# Mutating a minibinder against ribosomal protein bL25

Target, large ribosomal subunit protein bL25 from an Omnitrophica bacterium: MERVALNAQIRKESGKSIAGKLRRRGLIPAVIYGKNEEPMAIATDRREIVKLLRKQGENVIIDLNVQKDANTVATTVIIKDIQYNILKEEISHIDFQHVKLTEKIRVYVPLTTKGGAAAPGVKEGGVLEHILREIEIEALPTNIPKEIVIDVSGLKIGDAVHVADLKVGEGIEIITDVSQIAVLVKFTAEEKVETVEKTEEETIEPEVIKKKKAEEEPAEEKK

Starting minibinder, 83 residues: GDDEEEEEEDEEEEEEVNFLFFKRELMRFLNREKKKLKKSGKNEELLKKIDRIMRQIRKEKEFDKEFRKEAMRFIRELRRELQ

This is the structural model for those sequences.
Amino acid sequence: MERVALNAQIRKESGKSIAGKLRRRGLIPAVIYGKNEEPMAIATDRREIVKLLRKQGENVIIDLNVQKDANTVATTVIIKDIQYNILKEEISHIDFQHVKLTEKIRVYVPLTTKGGAAAPGVKEGGVLEHILREIEIEALPTNIPKEIVIDVSGLKIGDAVHVADLKVGEGIEIITDVSQIAVLVKFTAEEKVETVEKTEEETIEPEVIKKKKAEEEPAEEKK
Amino acid sequence: GDDEEEEEEDEEEEEEVNFLFFKRELMRFLNREKKKLKKSGKNEELLKKIDRIMRQIRKEKEFDKEFRKEAMRFIRELRRELQ
């Protein structure tokens, strides 16, 4: 994970009315919780959060500077959850988790592929299926990668990449069952309307395994 | 400097991030409602509409205001029907 700094301020009160006022002021209500610690209610700047999420994603180590009156308390956190209000179309709340850089944590890391267009199995009419979109690992916060890239450029029809075959860095322990298949190239043997739109190249995934991400499926409906 | 140009760029960045969370949260909501409807064994027409919207979400590469309006209308209808 990369490290970034973020400023926040203590909020003394909570509640729907107070949270709404914070959001209208460009602040996002948040909470910090940790092992053996009381939850701390804070507010952080929306623009800073958006920039952070765009550049770093959700898997980032945050050096949080919490302003409490005249003092600033520094703490190291990760983003545990981001709540989004569909009706208001905005991020409504953030859960931060306190972490120690010397202790291992368990997180989900996304799996991405590269070389799918070059894969012999795909060139021969096979379909690359993303069975797992992410895996759970345990590692020190500084060792957690943003993503795990799977090179599928050598896969033929019928080949699979198992979790055991994934190459992770030093100090990373895979918690997800290593016997599971992460990606697979298979032949589409049903009706052969091979008119899959090329608009959703590597993000087209079957609905076989669902975690956090939406997937798209080639459809047999009209064009 | 001209703060107007920077403020406009920040709004575009926020729209991009918000759209990603909108898609993700909408898909999560639809998956939950689909599971509920399957367990009850009713409202086959609603299930088909949910599946159609989910396919559109999967195909949508970029921000589309008309799709967003349609999805929001359906969410409100679905919440009303399930109360």
């Amino acid at each position: 994970m990369e490290r970034v700094a973020l400023n926040a301020q203590i909020r003394k009160e909570s509640g729907k009315s107070i949270a709404g006022k914070l959001r209208r002021r460009g602040l996002i209500p948040a909470v910090i919780y940790g092992k053996n610690e009381e939850p701390m209610a804070i507010a952080t700047d929306r623009r800073e959060i958006v920039k952070l999420l765009r550049k770093q994603g959700e898997n980032v180590i945050i050096d949080l500077n919490v302003q409490k009156d005249a003092n600033t308390v520094a703490t190291t956190v990760i983003i545990k959850d981001i709540q989004y209000n569909i009706l208001k179309e905005e991020i409504s709340h953030i859960d931060f988790q306190h972490v120690k850089l010397t202790e291992k944590i368990r997180v989900y890391v996304p799996l991405t592929t590269k070389g799918g267009a070059a894969a012999p199995g795909v060139k021969e009419g096979g379909v690359l299926e993303h069975i797992l979109r992410e895996i759970e690992i345990e590692a020190l916060p500084t060792n957690i990668p943003k993503e795990i890239v799977i090179d599928v450029s050598g896969l033929k029809i019928g080949d699979a990449v198992h979790v055991a075959d994934l190459k992770v860095g030093e100090g990373i322990e895979i918690i997800t069952d290593v016997s599971q298949i992460a990606v697979l190239v298979k032949f589409t043997a049903e009706e052969k309307v091979e008119t899959v739109e090329k608009t959703e190249e590597e993000t087209i995934e079957p609905e076989v395994i669902k975690k956090k991400k939406a997937e798209e499926e080639p459809a047999e409906e009209k064009k | 400097g001209d703060d107007e140009e920077e403020e406009e760029e920040d709004e575009e960045e926020e729209e991009e991030v918000n759209f990603l969370f909108f898609k993700r949260e909408l898909m999560r909501f639809l998956n939950r409602e689909k599971k509920k409807l399957k367990k009850s064994g009713k409202n086959e027409e609603l299930l088909k509409k949910i599946d159609r919207i989910m396919r559109q979400i999967r195909k949508e590469k970029e921000f589309d205001k008309e799709f967003r309006k349609e999805a929001m209308r359906f969410i409100r209808e679905l919440r009303r029907e399930l109360q």

The target site combined a helical face (including Arg46, Arg47, Val50, Leu53 and Arg54), strands (Ile82, Tyr84, Glu89 and Val127 to His130) and loops (Glu58, Ile86, Leu87, Ile131 and Arg133). All structures and binding outcomes here were computed, not measured. The starting binder was the first lead, although it could not be placed reliably on the target.

## Candidate 1: M54D, R68N, M72W

Together, these mutations in binder helices 2 and 3 were predicted to be detrimental to binding. Neither version had a dependable pose, so contacts could not explain the drop.

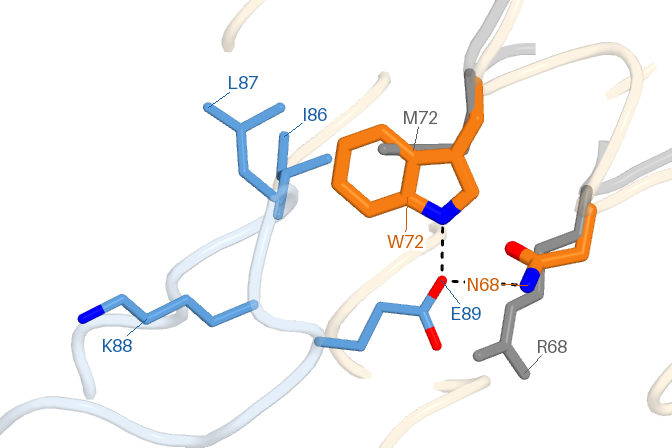
M72W and R68N near target Ile86, Leu87, Lys88 and Glu89, with old side chains gray, new ones orange and target residues blue. Throughout, dashed lines are the polar contacts of just the one model drawn; a bond that most other predictions lack is treated as absent in the text.

## Candidate 2: F22E, R55E, I75L

Modelled engagement of the target waned. The mutations touched every binder helix and added negative charge, but the placement remained too uncertain to suggest a cause.

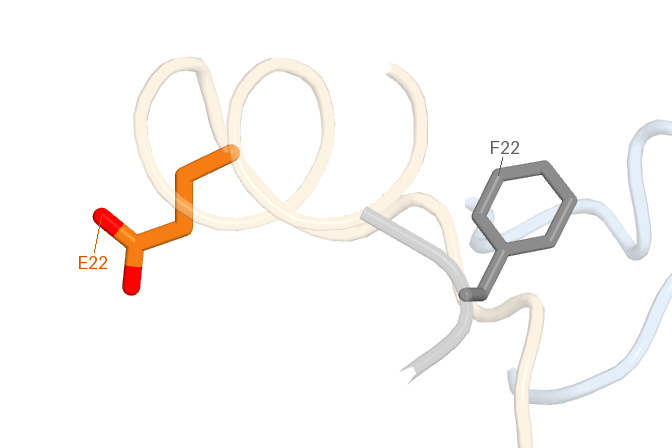
F22E, with no target residue close enough to draw.

## Candidate 3: E14R, R24A, M27R

This variant showed poorer predicted binding. Redistributing charge along binder helix 1 still produced no trustworthy interface to interpret, and the starting sequence stayed the lead.

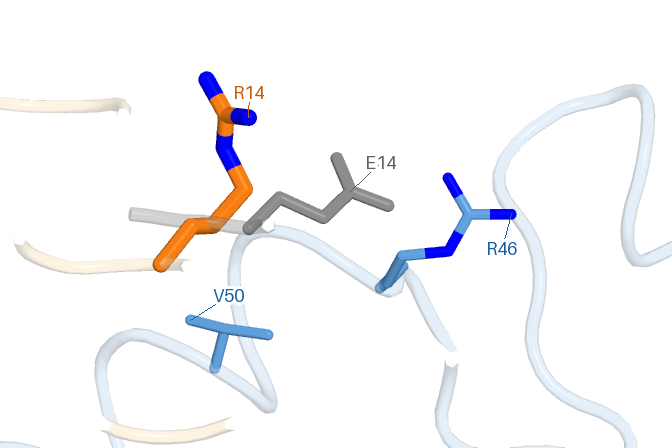
E14R beside target Arg46 and Val50.

## Candidate 4: F19R, E45R, K59R

This variant was predicted to outperform the current lead, and replaced it. A defined pose emerged in which binder Arg59, in helix 2, rested against target Val127 and Glu129 and formed salt bridges with Glu129 and Glu191. Arginine's broad, charged tip suits such an acidic patch.

Binder Arg19 and Arg45 made no lasting target contact. That made K59R the likeliest contributor, though it was never tested alone.

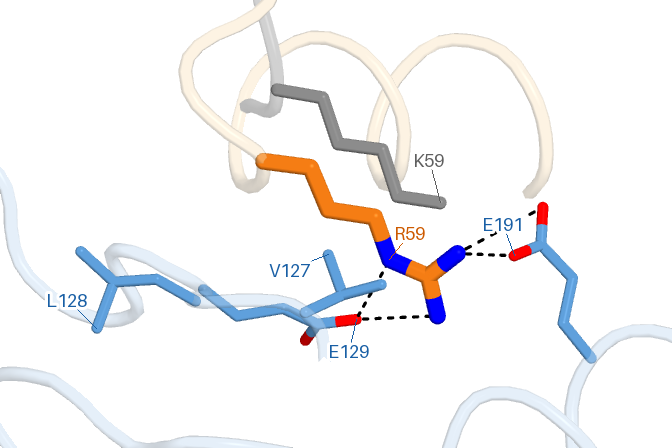
K59R with target Val127, Leu128, Glu129 and Glu191.

## Candidate 5: V17A, R28L, R79V

The computed effect on binding was strongly detrimental, and the pose became unreliable. Binder Val17, in helix 1, had packed against target Val50, Leu53 and Arg54, and alanine probably left that largely greasy patch underfilled. Binder Arg28 and Arg79 had only grazed target Glu134 and Leu87, respectively.

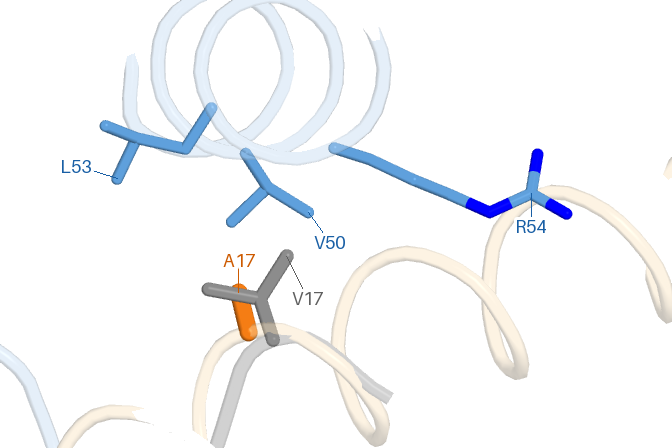
V17A against target Val50, Leu53 and Arg54.

## Candidate 6: V17L, E44K, R59K

Predicted engagement weakened, again without a settled pose. Leucine may have been the wrong shape for the space binder Val17 filled. Lysine at 59 kept the charge but gave up the guanidinium group that had engaged target Glu129 and Glu191. Either could have mattered, whereas binder Glu44 had no stable contact to lose.

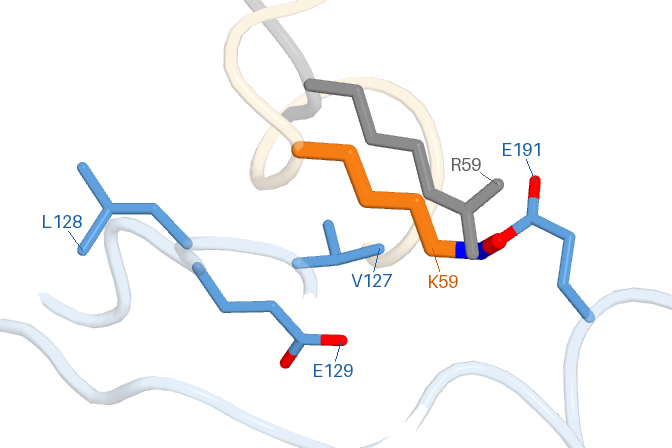
R59K near target Val127, Leu128, Glu129 and Glu191.

## Candidate 7: D10S, R58I, E60L

This variant showed much poorer predicted binding and could not be placed with confidence. Binder Asp10 had formed a salt bridge with target Arg47. Binder Arg58 and Glu60, where helix 2 gives way to a loop, had both packed and hydrogen bonded with target His130, Arg58 bonding backbone to backbone. Removing these charged side chains plausibly loosened two separate anchors at once.

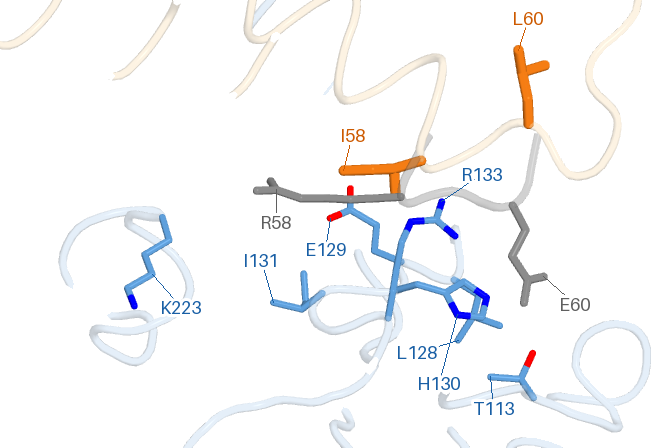
R58I and E60L around target Glu129, His130, Ile131 and Arg133.

## Candidate 8: F21M, R24I, R52D

The variant was predicted to perform far worse than the current lead, and its pose was uncertain. In helix 1, binder Phe21 had lain against target Leu53, Glu58, Ile82 and Tyr84, while binder Arg24 paired with target Glu58. Isoleucine cannot make that salt bridge, a plausible cost alongside the loss of the ring. Binder Arg52 had made no persistent contact.

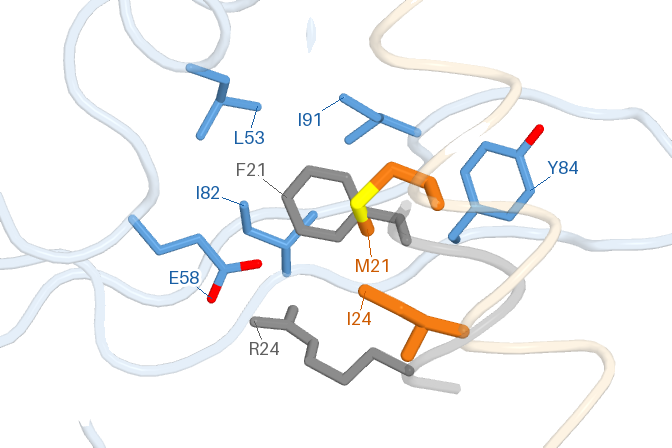
F21M and R24I with target Leu53, Glu58, Ile82 and Tyr84.

## Candidate 9: F21I, E44R, K48D

These mutations were detrimental to modelled binding and left no clear pose. Short, branched isoleucine may have fitted poorly where binder Phe21 had reached between target Leu53 and Tyr84. Binder Lys48 had only brushed target Glu197, though aspartate there could be repelled, and binder Glu44 had no regular partner.

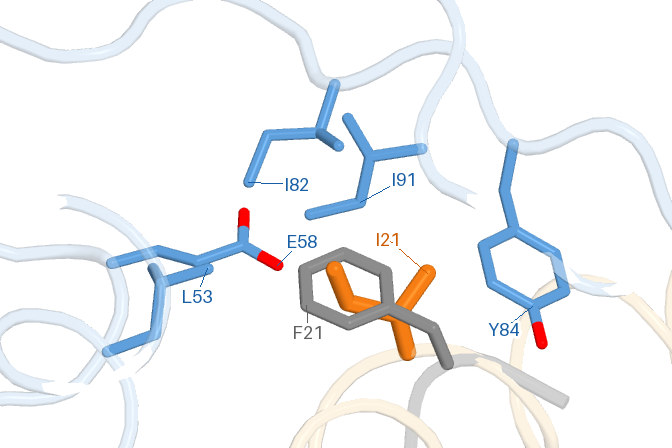
F21I facing target Leu53, Glu58, Ile82 and Tyr84.

## Candidate 10: F22A, L26Q, R59Q

Predicted engagement fell, and the binder shifted. Its Phe22 had covered target Tyr84, Ile86 and Glu89, but alanine reached only Tyr84. Binder Gln26 scarcely met target Ile86, where leucine had packed, and neutral Gln59 lost the salt bridges with target Glu129 and Glu191.

Backbone hydrogen bonds from binder Ile57 and Arg58 to target Arg133 and His130 also disappeared. Binder Asn18 traded one hydrogen bond to target Tyr84 for another, which apparently did not offset the lost packing and charge pairing.

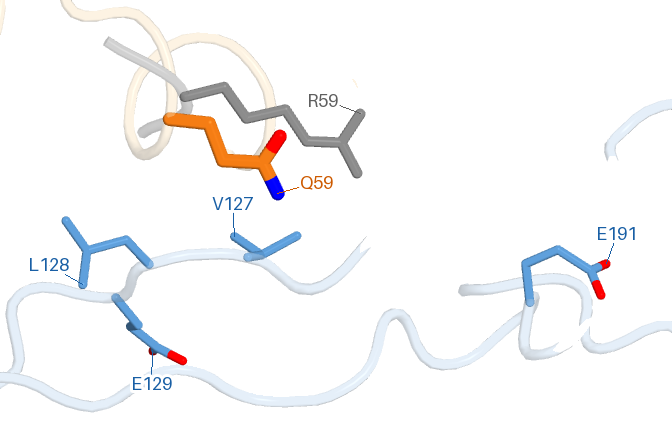
R59Q beside target Val127, Leu128, Glu129 and Glu191.

## Candidate 11: E14Q, F21N, K23E

This variant showed poorer computed binding, with no reliable pose. Glutamine could not reproduce binder Glu14's salt bridge with target Arg46, and small, polar asparagine seemed ill suited to Phe21's hydrophobic surroundings. K23E removed a positive charge near target Arg133, but any benefit was hidden in the combination.

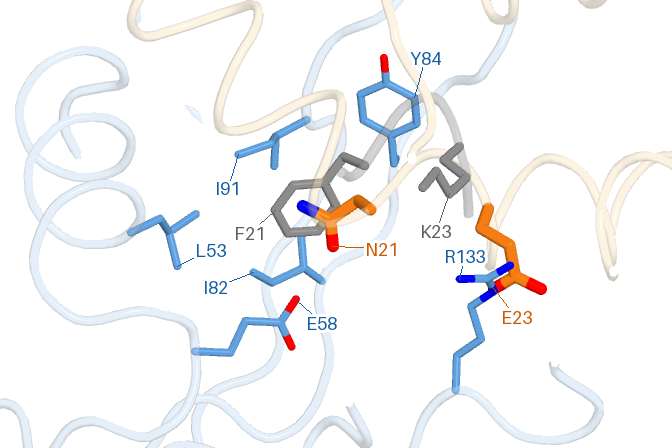
F21N and K23E with target Leu53, Ile82, Tyr84 and Arg133.

## Candidate 12: D2K, R24K, M72K

This variant was predicted to perform far better than the current lead and took its place. Binder Met72, in helix 3, had simply packed on target Ile86 and Leu87. Lysine kept the Leu87 packing, hydrogen bonded to that residue's backbone and formed a salt bridge with target Glu89. A greasy stem with a charged tip suits this mixed surface.

Binder Lys24 preserved the pairing with target Glu58, while Lys2 sat near the like-charged target Arg47. Elsewhere, binder Asn18 gained hydrogen bonds to target Tyr84 and Glu89, and binder Arg58 packed on target Ile131. M72K offered the clearest explanation, but its share was not isolated.

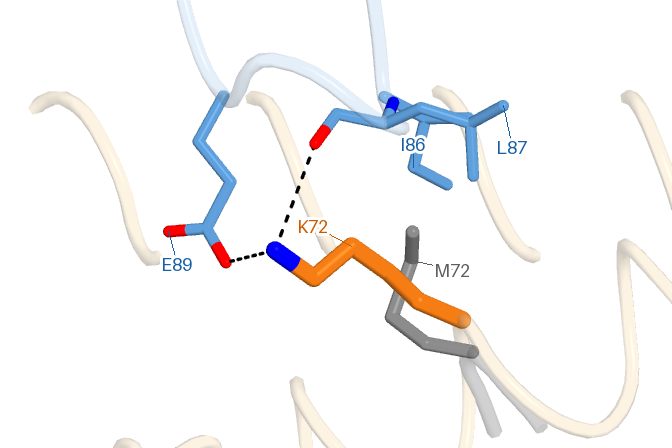
M72K with target Ile86, Leu87 and Glu89.

## Candidate 13: N18D, K23D, E25M

The predicted effect on binding was severely detrimental. Binder Asp18 lost asparagine's hydrogen bonds to target Tyr84 and Glu89, probably because its side chain lacks a donor and repels glutamate. Asp23 made no steady contact, and Met25 kept Glu25's packing on target Tyr84 but not on Ile86.

The pose moved, breaking the packing of binder Glu14, Val17 and Leu26 on target Val50, Leu53 and Ile86. New contacts from binder Phe29 and Ile75 to target Ile86 and Leu87 apparently did not compensate.

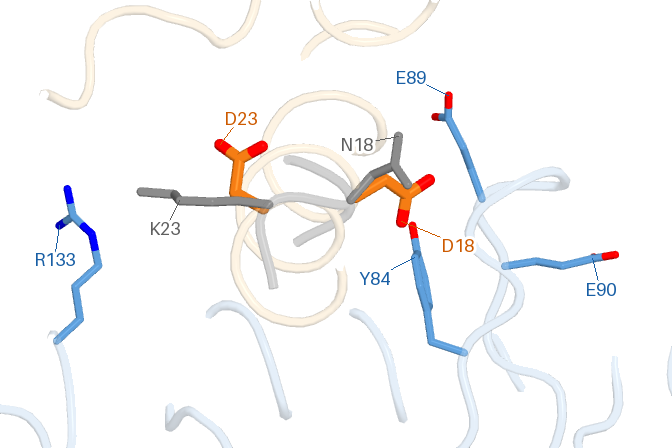
N18D and K23D near target Tyr84, Glu89, Glu90 and Arg133.

## Candidate 14: E14Y, F21M, D64T

Modelled engagement persisted about unchanged despite a shifted pose, so the lead was kept. Binder Tyr14 gave up salt bridges with target Arg46 and Arg47, but still packed on Val50 and hydrogen bonded to the backbone of Glu89, perhaps an even trade. Binder Met21 held target Ile82 and Tyr84 while losing Leu53 and Glu58. The loop residue at binder position 64 remained uninvolved.

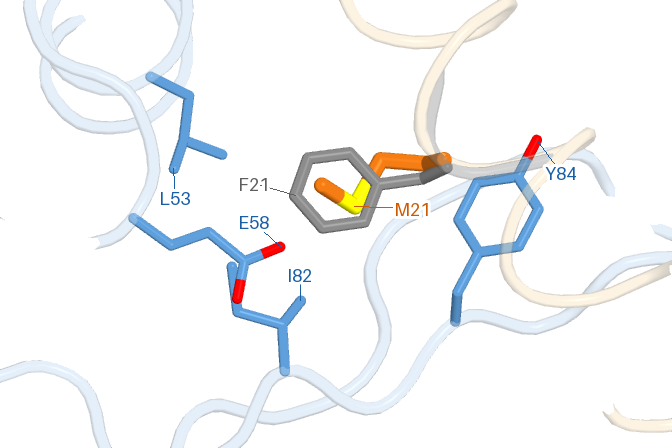
F21M among target Leu53, Glu58, Ile82 and Tyr84.

## Candidate 15: F21M, E25A, M27R

This variant showed essentially unchanged predicted binding and was not carried forward. Binder Met21 again packed on target Ile82 and Tyr84, suggesting that candidate 8 had suffered from its other mutations or its weaker parent.

Binder Ala25 still touched target Tyr84 and Ile86, so glutamate's charge seemed dispensable, and Arg27 added packing on target Arg133. Binder Phe29 replaced Leu26 against target Ile86, while Ile75 reached target Leu87.

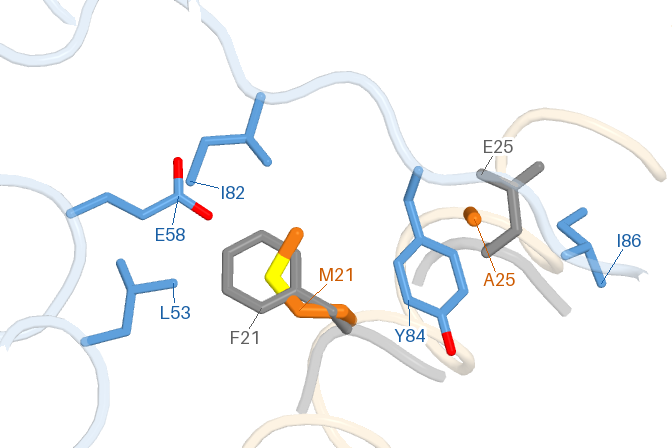
F21M and E25A with target Leu53, Glu58, Ile82, Tyr84 and Ile86.

## Candidate 16: D51E, R76Q, R79K

The variant was predicted to perform on par with the current lead, which stayed. In binder helix 3, Gln76 only skimmed target Leu87 where arginine had packed, and Lys79 was as marginal as Arg79. Binder position 51 made no lasting contact either way. These positions appeared peripheral.

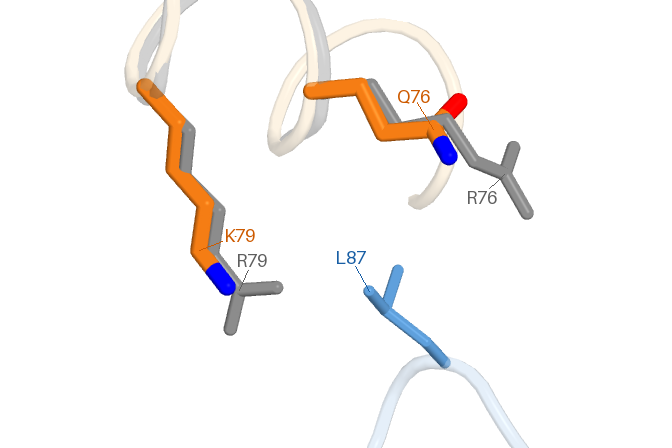
R76Q and R79K beside target Leu87.

## The resulting design

Candidate 12 was the best overall, carrying F19R, E45R and K59R plus D2K, R24K and M72K. It had a confidently modelled interface and far better predicted binding than the start.

Final sequence: GKDEEEEEEDEEEEEEVNRLFFKKELMRFLNREKKKLKKSGKNERLLKKIDRIMRQIRREKEFDKEFRKEAKRFIRELRRELQ

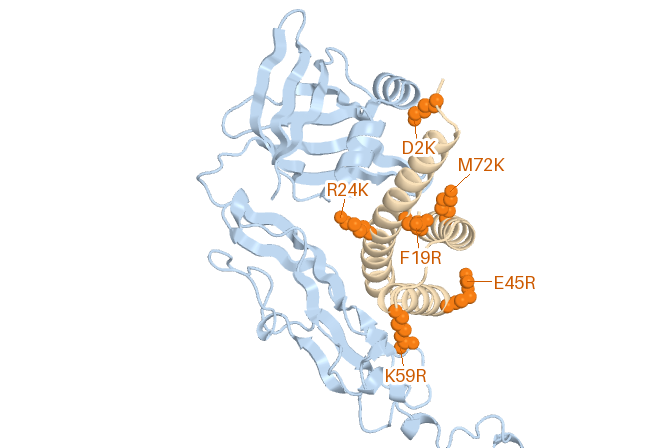
The whole final complex, with the target pale blue, the binder pale orange and side chains that differ from the start as orange spheres.

## What this target wants from a binder

Mutations always came in groups, so each preference is an inference. The predictions favored a hydrophobic face on binder helix 1: valine at 17 against target Val50 and Leu53, phenylalanine or methionine at 21 against Ile82 and Tyr84, and bulky nonpolar residues at 22 and 26 over Ile86.

Around that face they favored complementary charge. Binder Asp10, Glu13, Glu14 and Glu16 met target Arg46, Arg47 and Arg54, although tyrosine was tolerated at 14. A basic residue at binder position 24 met target Glu58, and binder Asn18, Arg68 and Lys72 converged on target Glu89. At the end of helix 2, binder Arg59 paired with target Glu129, while binder residues 57, 58 and 60 held target His130 and Arg133.

The predictions argued against resizing binder Val17, putting isoleucine or asparagine at 21, placing an acid at 18, replacing Arg59, or making 24, 58 and 60 hydrophobic. Binder positions 25, 27, 51, 64, 76 and 79 accepted at least some substitutions with little predicted effect.